# Tuning a nanobody against a VRR-NUC domain-containing protein

The starting design was a 125-residue nanobody that sat across helices and strands of its target, a VRR-NUC domain-containing protein. All structures described here were computed, and the binding outcomes were predicted from them rather than measured.

Target sequence: MGMRGQYKNKRDLNEPEIFAELRAYGLSVYSMDRPADALVGFMGRSYLVEVKGLKGKLTTPQETFLEGWKGDFTILRTVEDAASFARAVRAGGPVKFVEHRGVIS

Starting nanobody: QVQLQESGGGLVQAGGSLRLSCAASGRTRIIKIIGWFRQAPGKEREFVATINWSGGSTYYTDSVKGRFTISRDNAKNTVYLQMNSLKPDDTAVYYCAANLYYTPFGISEVDYAYWGQGTQVTVSS

Predicted complex (target, then binder):
Amino acid sequence: MGMRGQYKNKRDLNEPEIFAELRAYGLSVYSMDRPADALVGFMGRSYLVEVKGLKGKLTTPQETFLEGWKGDFTILRTVEDAASFARAVRAGGPVKFVEHRGVIS
Amino acid sequence: QVQLQESGGGLVQAGGSLRLSCAASGRTRIIKIIGWFRQAPGKEREFVATINWSGGSTYYTDSVKGRFTISRDNAKNTVYLQMNSLKPDDTAVYYCAANLYYTPFGISEVDYAYWGQGTQVTVSS
């Protein structure tokens, strides 16, 4: 209640630039409150994206959500992060990245 | 909420072997991936290897492929880095770290929420 809008606004200021970069790569971006800042879509797949400042950390509620979550989840901190993420997504990243990370072995 | 403790570092001659351990405790159910990173004196910390916490899929940086093997003991919440054919260039502090999510982007230390304190590996010529 009293924590709303404190240091979050400073950390969320890069969100418009990050979302604009994702859209420039042809990805759909749907802004939402939870469980992450956006749902990002491309070629029949959806990705959860969270925007944080350079030193932003996962909150305890976010860690709790992630404990049960078996899908993708990505933190983007800079426009360069967004570009790298978009390139990976466009290159078929979830299948390649998931096998690389061992989600489906 | 997760604690990581590295062990197994030490001094070894070039061509030798060493096995590092990373013991995880606390809320280990939130771990998705364990990674090993290393930092040589005067250099930036660099990625070495990762393993999926729930499965056996692994990934290695090119300079260690074929020499290092990352593995996990399901019963002990412990990840190992077997380092063979060690070279003086492998001298570094080795850190294990925990990533709590899967991402399609490549390996970056900023994705890792929890870190161990590091263990020194020194490879003499």
């Amino acid at each position: 209640m009293g924590m709303r809008g404190q240091y979050k606004n400073k950390r969320d200021l890069n969100e418009p630039e990050i979302f604009a970069e994702l859209r420039a790569y042809g990805l759909s971006v749907y802004s939402m409150d939870r469980p992450a800042d956006a749902l990002v879509g491309f070629m029949g797949r959806s990705y959860l994206v969270e925007v944080k400042g350079l030193k932003g950390k996962l909150t305890t509620p976010q860690e709790t959500f992630l404990e049960g979550w078996k899908g993708d989840f990505t933190i983007l901190r800079t426009v360069e992060d967004a570009a790298s993420f978009a390139r990976a997504v466009r290159a078929g990243g979830p299948v390649k990245f998931v096998e690389h990370r061992g989600v489906i072995s | 909420q997760v604690q990581l403790q590295e062990s197994g570092g030490g001094l070894v001659q070039a061509g030798g072997s060493l096995r590092l351990s990373c013991a995880a405790s606390g809320r280990t159910r939130i771990i998705k991936i364990i990674g090993w990173f290393r930092q040589a004196p005067g250099k930036e910390r660099e990625f070495v290897a990762t393993i999926n916490w729930s499965g056996g899929s692994t990934y290695y940086t090119d300079s260690v492929k074929g020499r290092f093997t990352i593995s996990r003991d399901n019963a002990k919440n412990t990840v190992y880095l077997q380092m063979n054919s060690l070279k003086p260039d492998d001298t570094a502090v080795y850190y294990c770290a925990a990533n709590l999510y899967y991402t399609p982007f490549g390996i970056s230390e900023v994705d890792y929420a929890y870190w161990g304190q590091g263990t020194q590996v020194t490879v003499s010529s």

Numbering runs sequentially along each chain and follows no antibody scheme.

CDR3 supplied most of the interface. Its L100 and Y101 lay against target L58, and its Y114 hydrogen-bonded to target E63. Binder Y102 and T103 followed a strand, hydrogen-bonding to target F73 and T74 respectively, while binder P104 and F105 both met target F85. In CDR1, R27 and R29 formed salt bridges with target E67, I30 rested against the same glutamate, and K32 bonded to nearby target backbone. CDR2 touched target H100 through Y59.

## 1. P104I

On this prediction, P104I in CDR3 would make binding much stronger. The proline had rested against target Y47, F85 and F97, whereas isoleucine met F85, A88 and P94. The pose shifted, bringing binder F105 against target L76 and D81. A larger, branched hydrocarbon probably suited this nonpolar patch, although freeing the backbone from the proline ring may also have mattered. This design became the current lead.

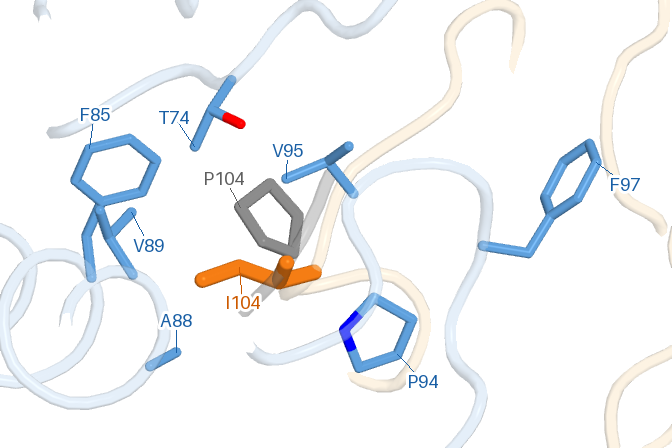
P104I, with the old side chain in gray, the new one in orange and target residues, including F85, A88 and P94, in blue. These views use one predicted model apiece and draw its polar contacts as dashes; only those that persist from model to model count as bonds in the text.

## 2. S57V and Y101D

S57V in CDR2 and Y101D in CDR3 were expected to weaken binding greatly relative to the current lead. Binder S57 had only grazed target E99, but Y101 had nestled among target L58, L66, F73 and I75. Burying a carboxylate there would plausibly be costly, though the design had no reliable pose and neither mutation was tested alone.

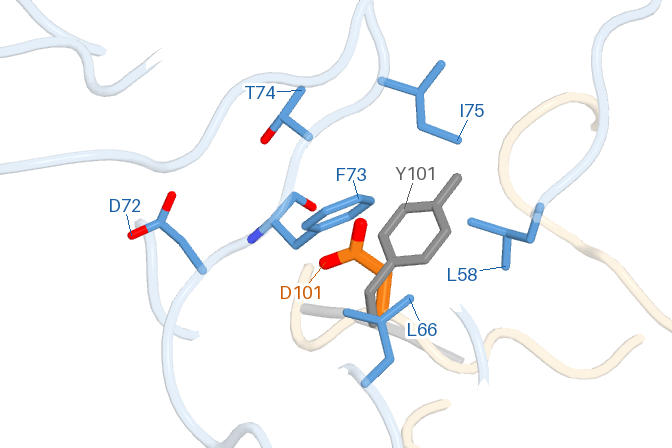
Y101D, overlaid on the earlier pose, near target L58, L66, F73 and I75.

## 3. Y102T

Carrying Y102T in CDR3, the modelled complex appeared far less stable than the current lead. The tyrosine had leaned on target K70 and shared a backbone hydrogen bond with target F73. Threonine could in principle keep that bond, so side-chain shape may have mattered, but its contacts could not be placed with confidence.

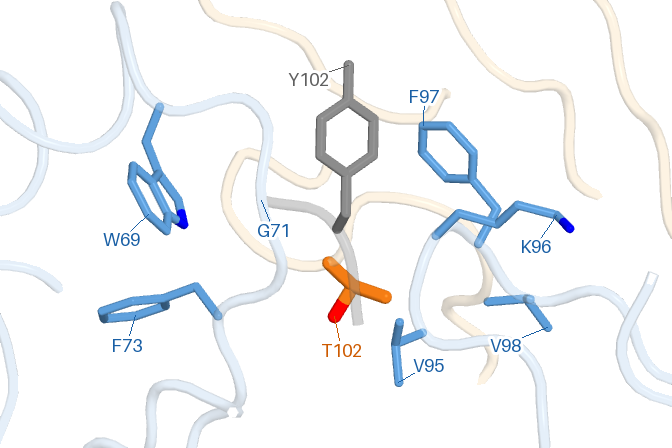
Y102T, overlaid on the earlier pose, near target W69, G71 and F73.

## 4. R29K and Y102D

Together, R29K in CDR1 and Y102D in CDR3 would make binding much weaker, according to the prediction. No dependable pose emerged. Lysine retained the charge that binder R29 had paired with target E67, whereas aspartate replaced the aromatic ring beside target K70. The latter was the harsher chemical change, but the two effects could not be separated.

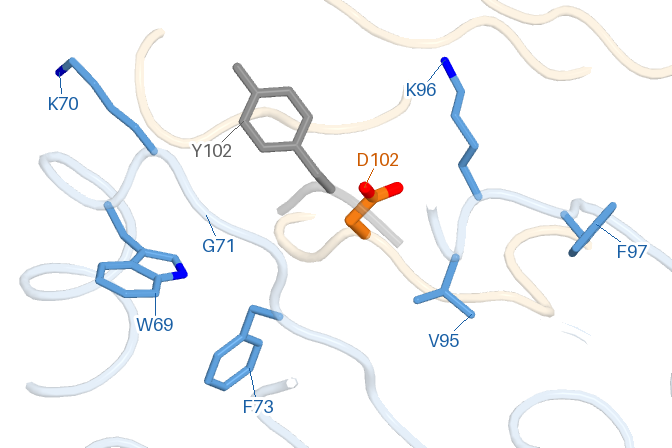
Y102D with target W69, K70, G71 and F73.

## 5. I30H

The expectation for I30H in CDR1 was a large loss of affinity. Isoleucine had lain against target E67, beside the binder's salt bridges. A flat, polar imidazole may have fitted that spot poorly, although the modelled arrangement was too uncertain to show how.

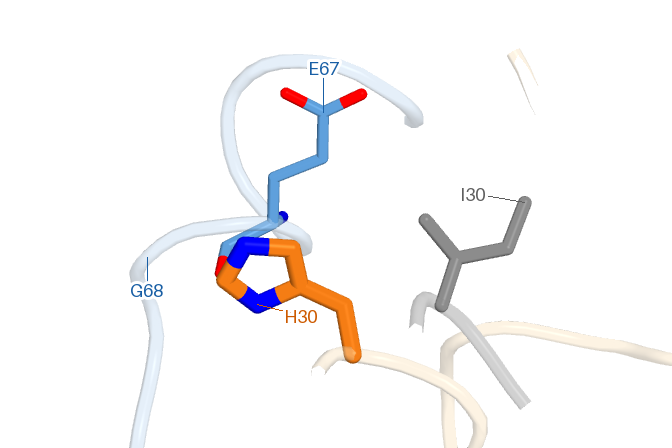
I30H beside target E67 and G68.

## 6. T103L and I107Q

With T103L and I107Q in CDR3, the computed complex looked much less stable than the current lead. Leucine lacked the hydroxyl available to binder T103 for bonding with target T74, and glutamine put an amide where binder I107 had touched target V98 and H100. Either could have hurt, and no trustworthy pose was available to distinguish them.

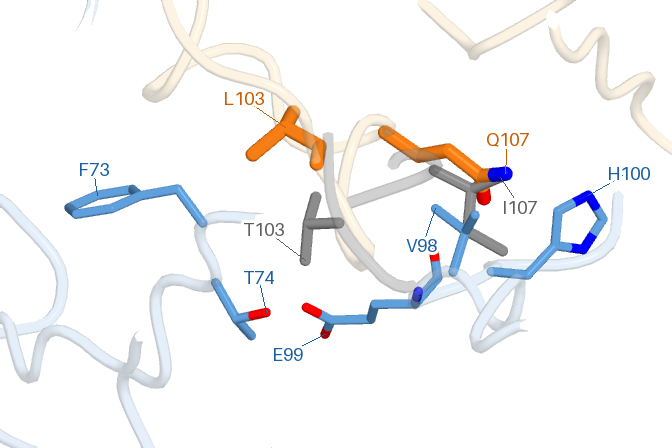
T103L and I107Q with target T74, V98 and H100.

## 7. T103D

On this prediction, T103D alone would make binding far weaker. Threonine had both touched and hydrogen-bonded to target T74, while the aspartate's position remained unresolved. Polarity alone therefore seemed insufficient, perhaps because a carboxylate cannot donate a hydrogen bond and is costly to strip of water.

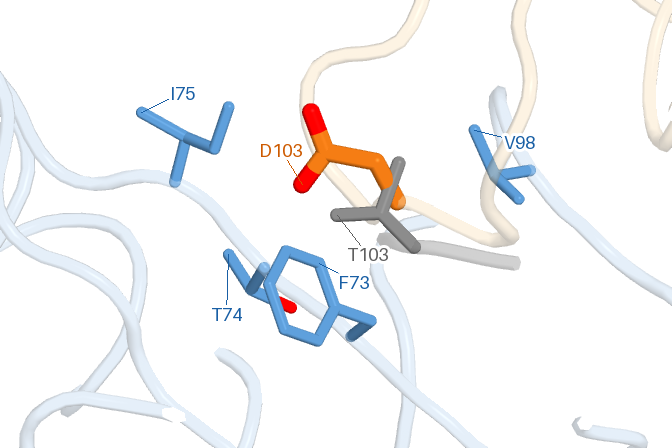
T103D beside target F73, T74 and I75.

## 8. Y102F and G106R

The CDR3 pair Y102F and G106R was expected to strengthen binding. Phenylalanine kept the backbone bond to target F73 but gave up the contact with target K70. Arginine, like the glycine before it, only brushed target V98, and the pose shifted. These contacts did not explain the gain or assign it to either mutation. Both were carried forward with P104I as the current lead.

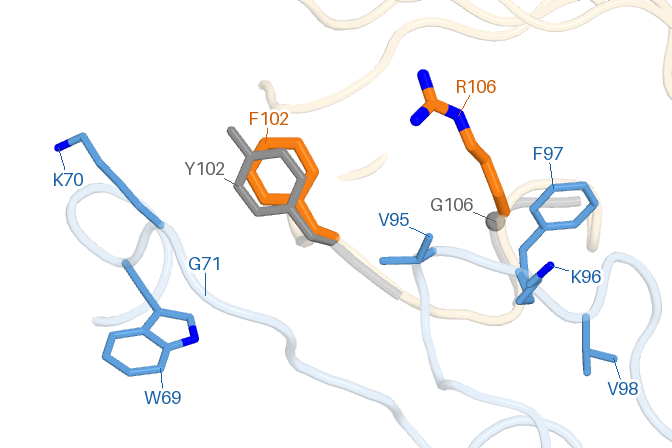
Y102F and G106R with target K70, G71, F97 and V98.

## 9. F102G and F105Y

Carrying F102G and F105Y in CDR3, the predicted complex appeared far less stable than the current lead. Glycine removed the ring from the residue paired with target F73 and probably loosened the loop. Tyrosine added a hydroxyl where binder F105 had fitted against a broad target surface including T74, L76, S84 and F85. Without a credible pose, both explanations remained tentative.

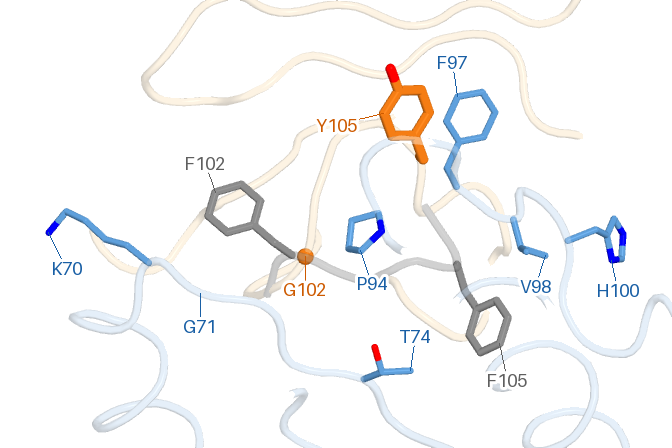
F105Y and F102G, overlaid on the earlier pose, near target K70, T74 and V98.

## 10. S108G

S108G in CDR3 would make binding weaker, by this prediction. Serine had rested on target R101, whereas glycine made no lasting contact. Binder V110 also left target R77, and binder R106 gained a bond to the target I75 backbone while approaching the like charge of R77. Added flexibility and repulsion may have outweighed the new bond.

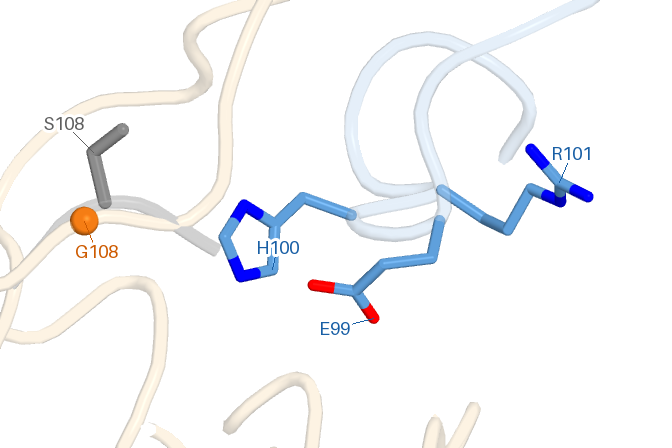
S108G near target E99, H100 and R101.

## 11. Y59R

Y59R in CDR2 was expected to leave binding about unchanged. The tyrosine's hydrogen bond to target E99 disappeared, and arginine found no steady partner. Binder R106 and V110 rearranged as in design 10, and binder K32 gained a bond to the target W69 backbone. Either the tyrosine's bond contributed little or the changes cancelled. The current lead was kept.

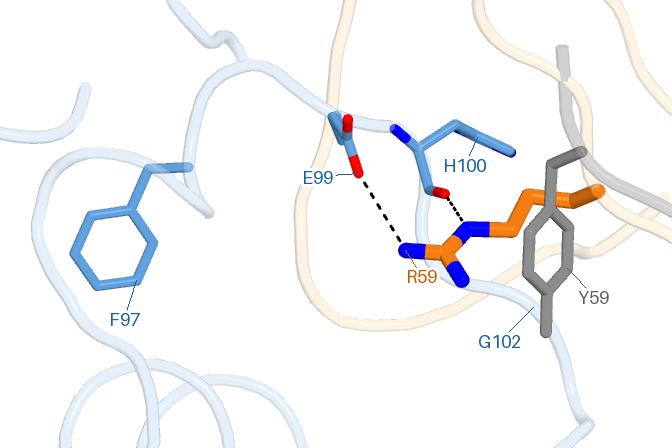
Y59R near target F97, E99 and H100.

## 12. F102Y and A113S

With F102Y and A113S in CDR3, the modelled complex appeared less stable than the current lead. The restored tyrosine regained target K70 and kept the backbone bond to target F73. Serine just reached target L58, where alanine had made no steady contact. The result suggested a preference for phenylalanine at binder position 102, although the second mutation prevented a clean comparison.

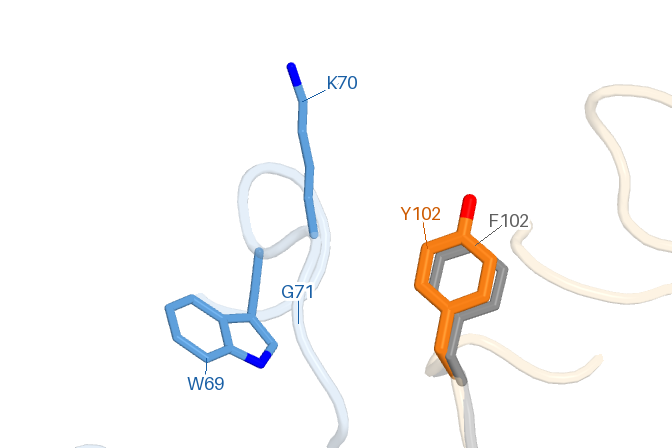
F102Y beside target W69, K70 and G71.

## 13. F102Q and I107T

On this prediction, F102Q with I107T would make binding much weaker. Glutamine preserved the backbone bond to target F73, and threonine added a bond to the target E99 backbone, where the lead's isoleucine had no stable partner. The hydrogen bonds thus failed to explain the loss. An aromatic ring at binder position 102 might have helped to shape CDR3.

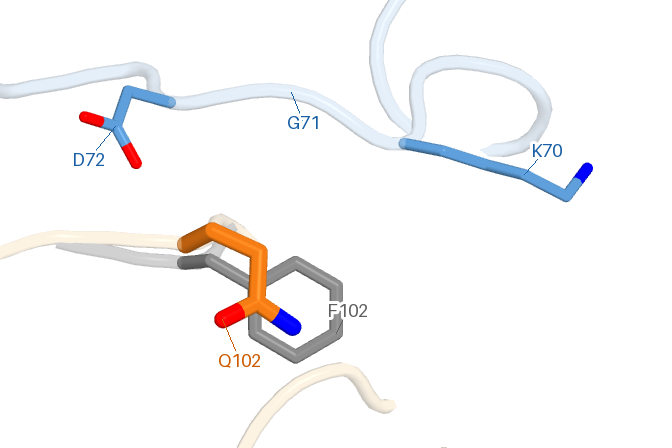
F102Q beside target K70, G71 and D72.

## 14. F105Q

F105Q was expected to weaken binding. Glutamine hydrogen-bonded to target S84 and touched F85 and A88, but lost the ring's contacts with target T74, L76, D81, V98 and R101. As the pose shifted, binder Y59 and R106 reached target P94, while binder L100 left target E63. The new contacts apparently could not replace broad aromatic packing.

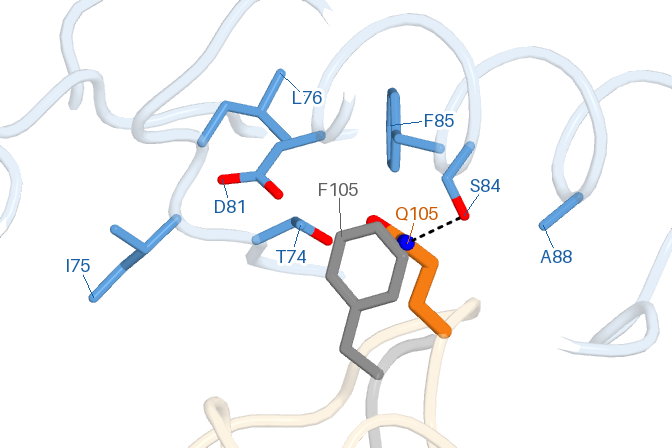
F105Q with target L76, D81, S84, F85 and A88.

## 15. L100P and F102N

Carrying L100P and F102N in CDR3, the computed complex appeared far less stable than the current lead. Leucine had lain against target L58 and E63, but proline only skimmed L58 and L66. Asparagine retained the backbone bond to target F73. Reduced packing, proline's backbone restriction and the missing aromatic ring were all possible causes.

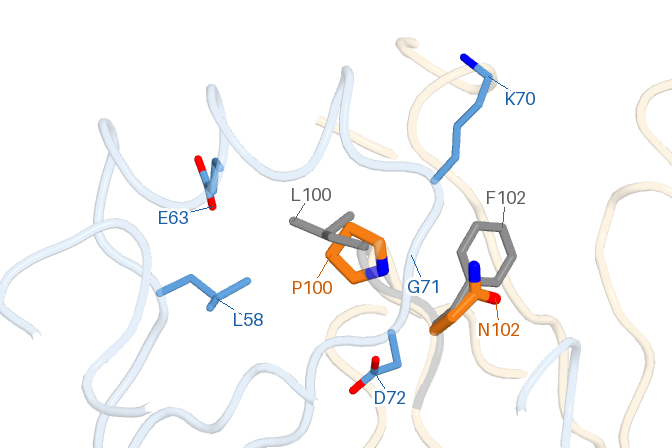
F102N and L100P with target L58, E63, K70 and D72.

## 16. Y101F

According to the prediction, Y101F would make binding weaker. Phenylalanine met the same target residues as tyrosine, namely L58, L66, F73 and I75. Binder I104 even gained contact with target V95 and a backbone bond to target V98. The hydroxyl seemed to matter, for reasons the contacts did not reveal.

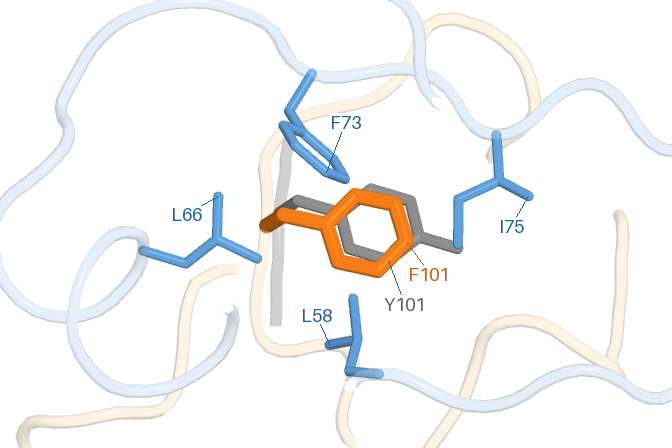
Y101F among target L58, L66, F73 and I75.

## 17. Y101H and F105I

Y101H with F105I was expected to weaken binding sharply. Histidine bonded to the target F73 backbone but lost target L58. Isoleucine kept target T74, S84 and F85 while losing the ring's other partners, including L76 and D81. The pose shifted, and binder Y59 met target V98. The smaller side chains probably covered their sites less fully, though their separate costs were unknown.

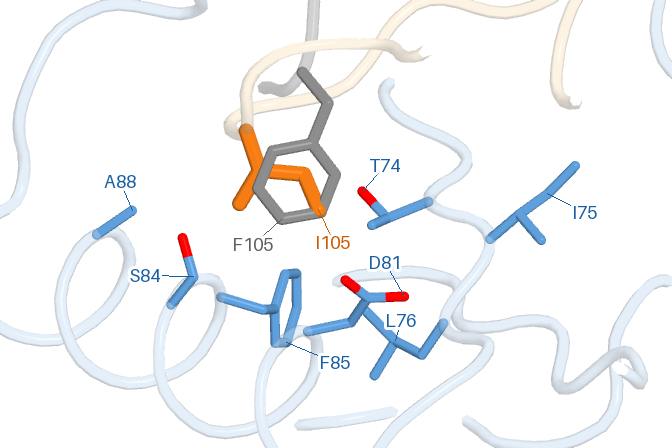
F105I with target T74, L76, D81, S84 and F85.

## 18. L100H and V110Y

With L100H and V110Y in CDR3, the modelled complex looked less stable than the current lead. Histidine hydrogen-bonded to target E63 but gave up target L58, and tyrosine lay on target R101 where valine had met R77. The pose moved, breaking the salt bridge between binder R29 and target E67. Those losses may have exceeded the value of the new bond.

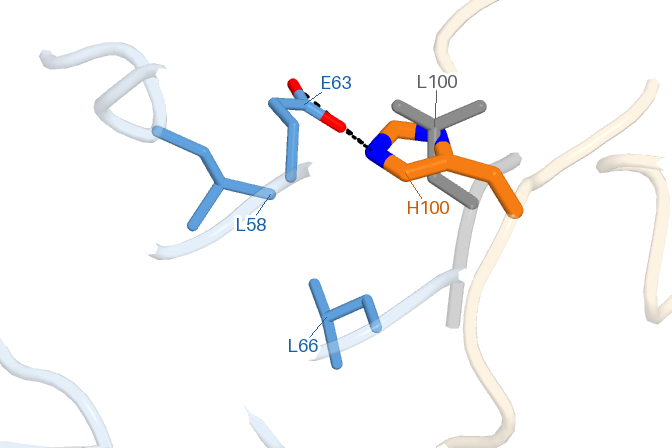
L100H near target L58, E63 and L66.

## 19. T103S and A113S

On this prediction, T103S with A113S would make binding stronger. Binder S103 kept both the hydrogen bond and the packing with target T74, consistent with a preference for a small hydroxyl side chain. Binder S113 lightly touched target L58 and E63, where alanine had no steady partner. These modest changes did not explain the gain, and neither mutation was tested alone. Both entered the current lead.

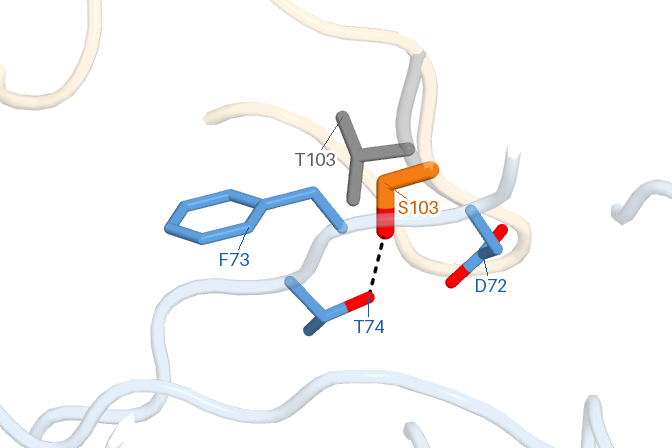
T103S beside target D72, F73 and T74.

## The resulting nanobody

Design 19 was the best overall, combining Y102F, T103S, P104I, G106R and A113S. It was predicted to bind far more strongly than the starting nanobody.

Final sequence: QVQLQESGGGLVQAGGSLRLSCAASGRTRIIKIIGWFRQAPGKEREFVATINWSGGSTYYTDSVKGRFTISRDNAKNTVYLQMNSLKPDDTAVYYCAANLYFSIFRISEVDYSYWGQGTQVTVSS

In its confidently modelled interface, binder I104 sat among target Y47, D72, F85, A88, V89 and P94. Binder V110 and D111 engaged target R77 through packing and a salt bridge respectively, and CDR1 retained its salt bridges with target E67.

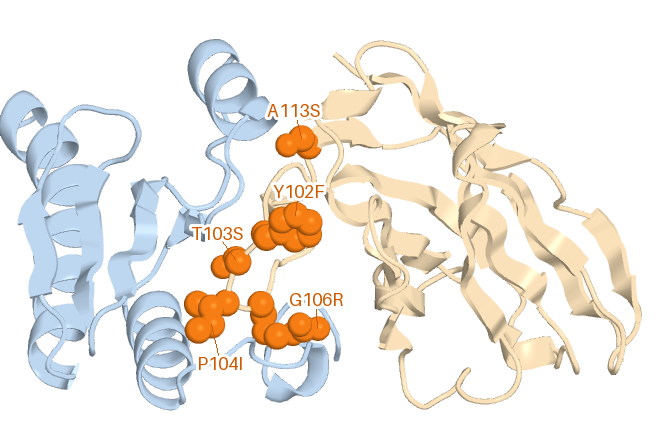
The whole final complex, with the target in pale blue, the binder in pale orange and side chains that differ from the start as orange spheres.

## What the target wants from a binder

The predictions favored a CDR3 that paired with the target strand at F73 and T74 and covered the nonpolar surface on either side. At binder position 104, branched, hydrophobic isoleucine gave the only gain traceable to a single mutation. Binder position 101 preferred tyrosine against target L58, L66, F73 and I75, and position 105 preferred phenylalanine against target L76 and F85.

Partly on the evidence of paired mutations, the predictions also favored leucine at binder position 100, an aromatic ring at 102 and a small hydroxyl side chain at 103. Around this core, they supported keeping binder I30 and S108. The CDR1 arginines facing target E67 remained in every lead, while binder Y59 tolerated arginine.

The changes to avoid were aspartate at binder positions 101 to 103, glycine substitutions in CDR3, and smaller or more polar replacements for its packing residues. Designs that traded nonpolar contact for an extra hydrogen bond repeatedly lost predicted affinity.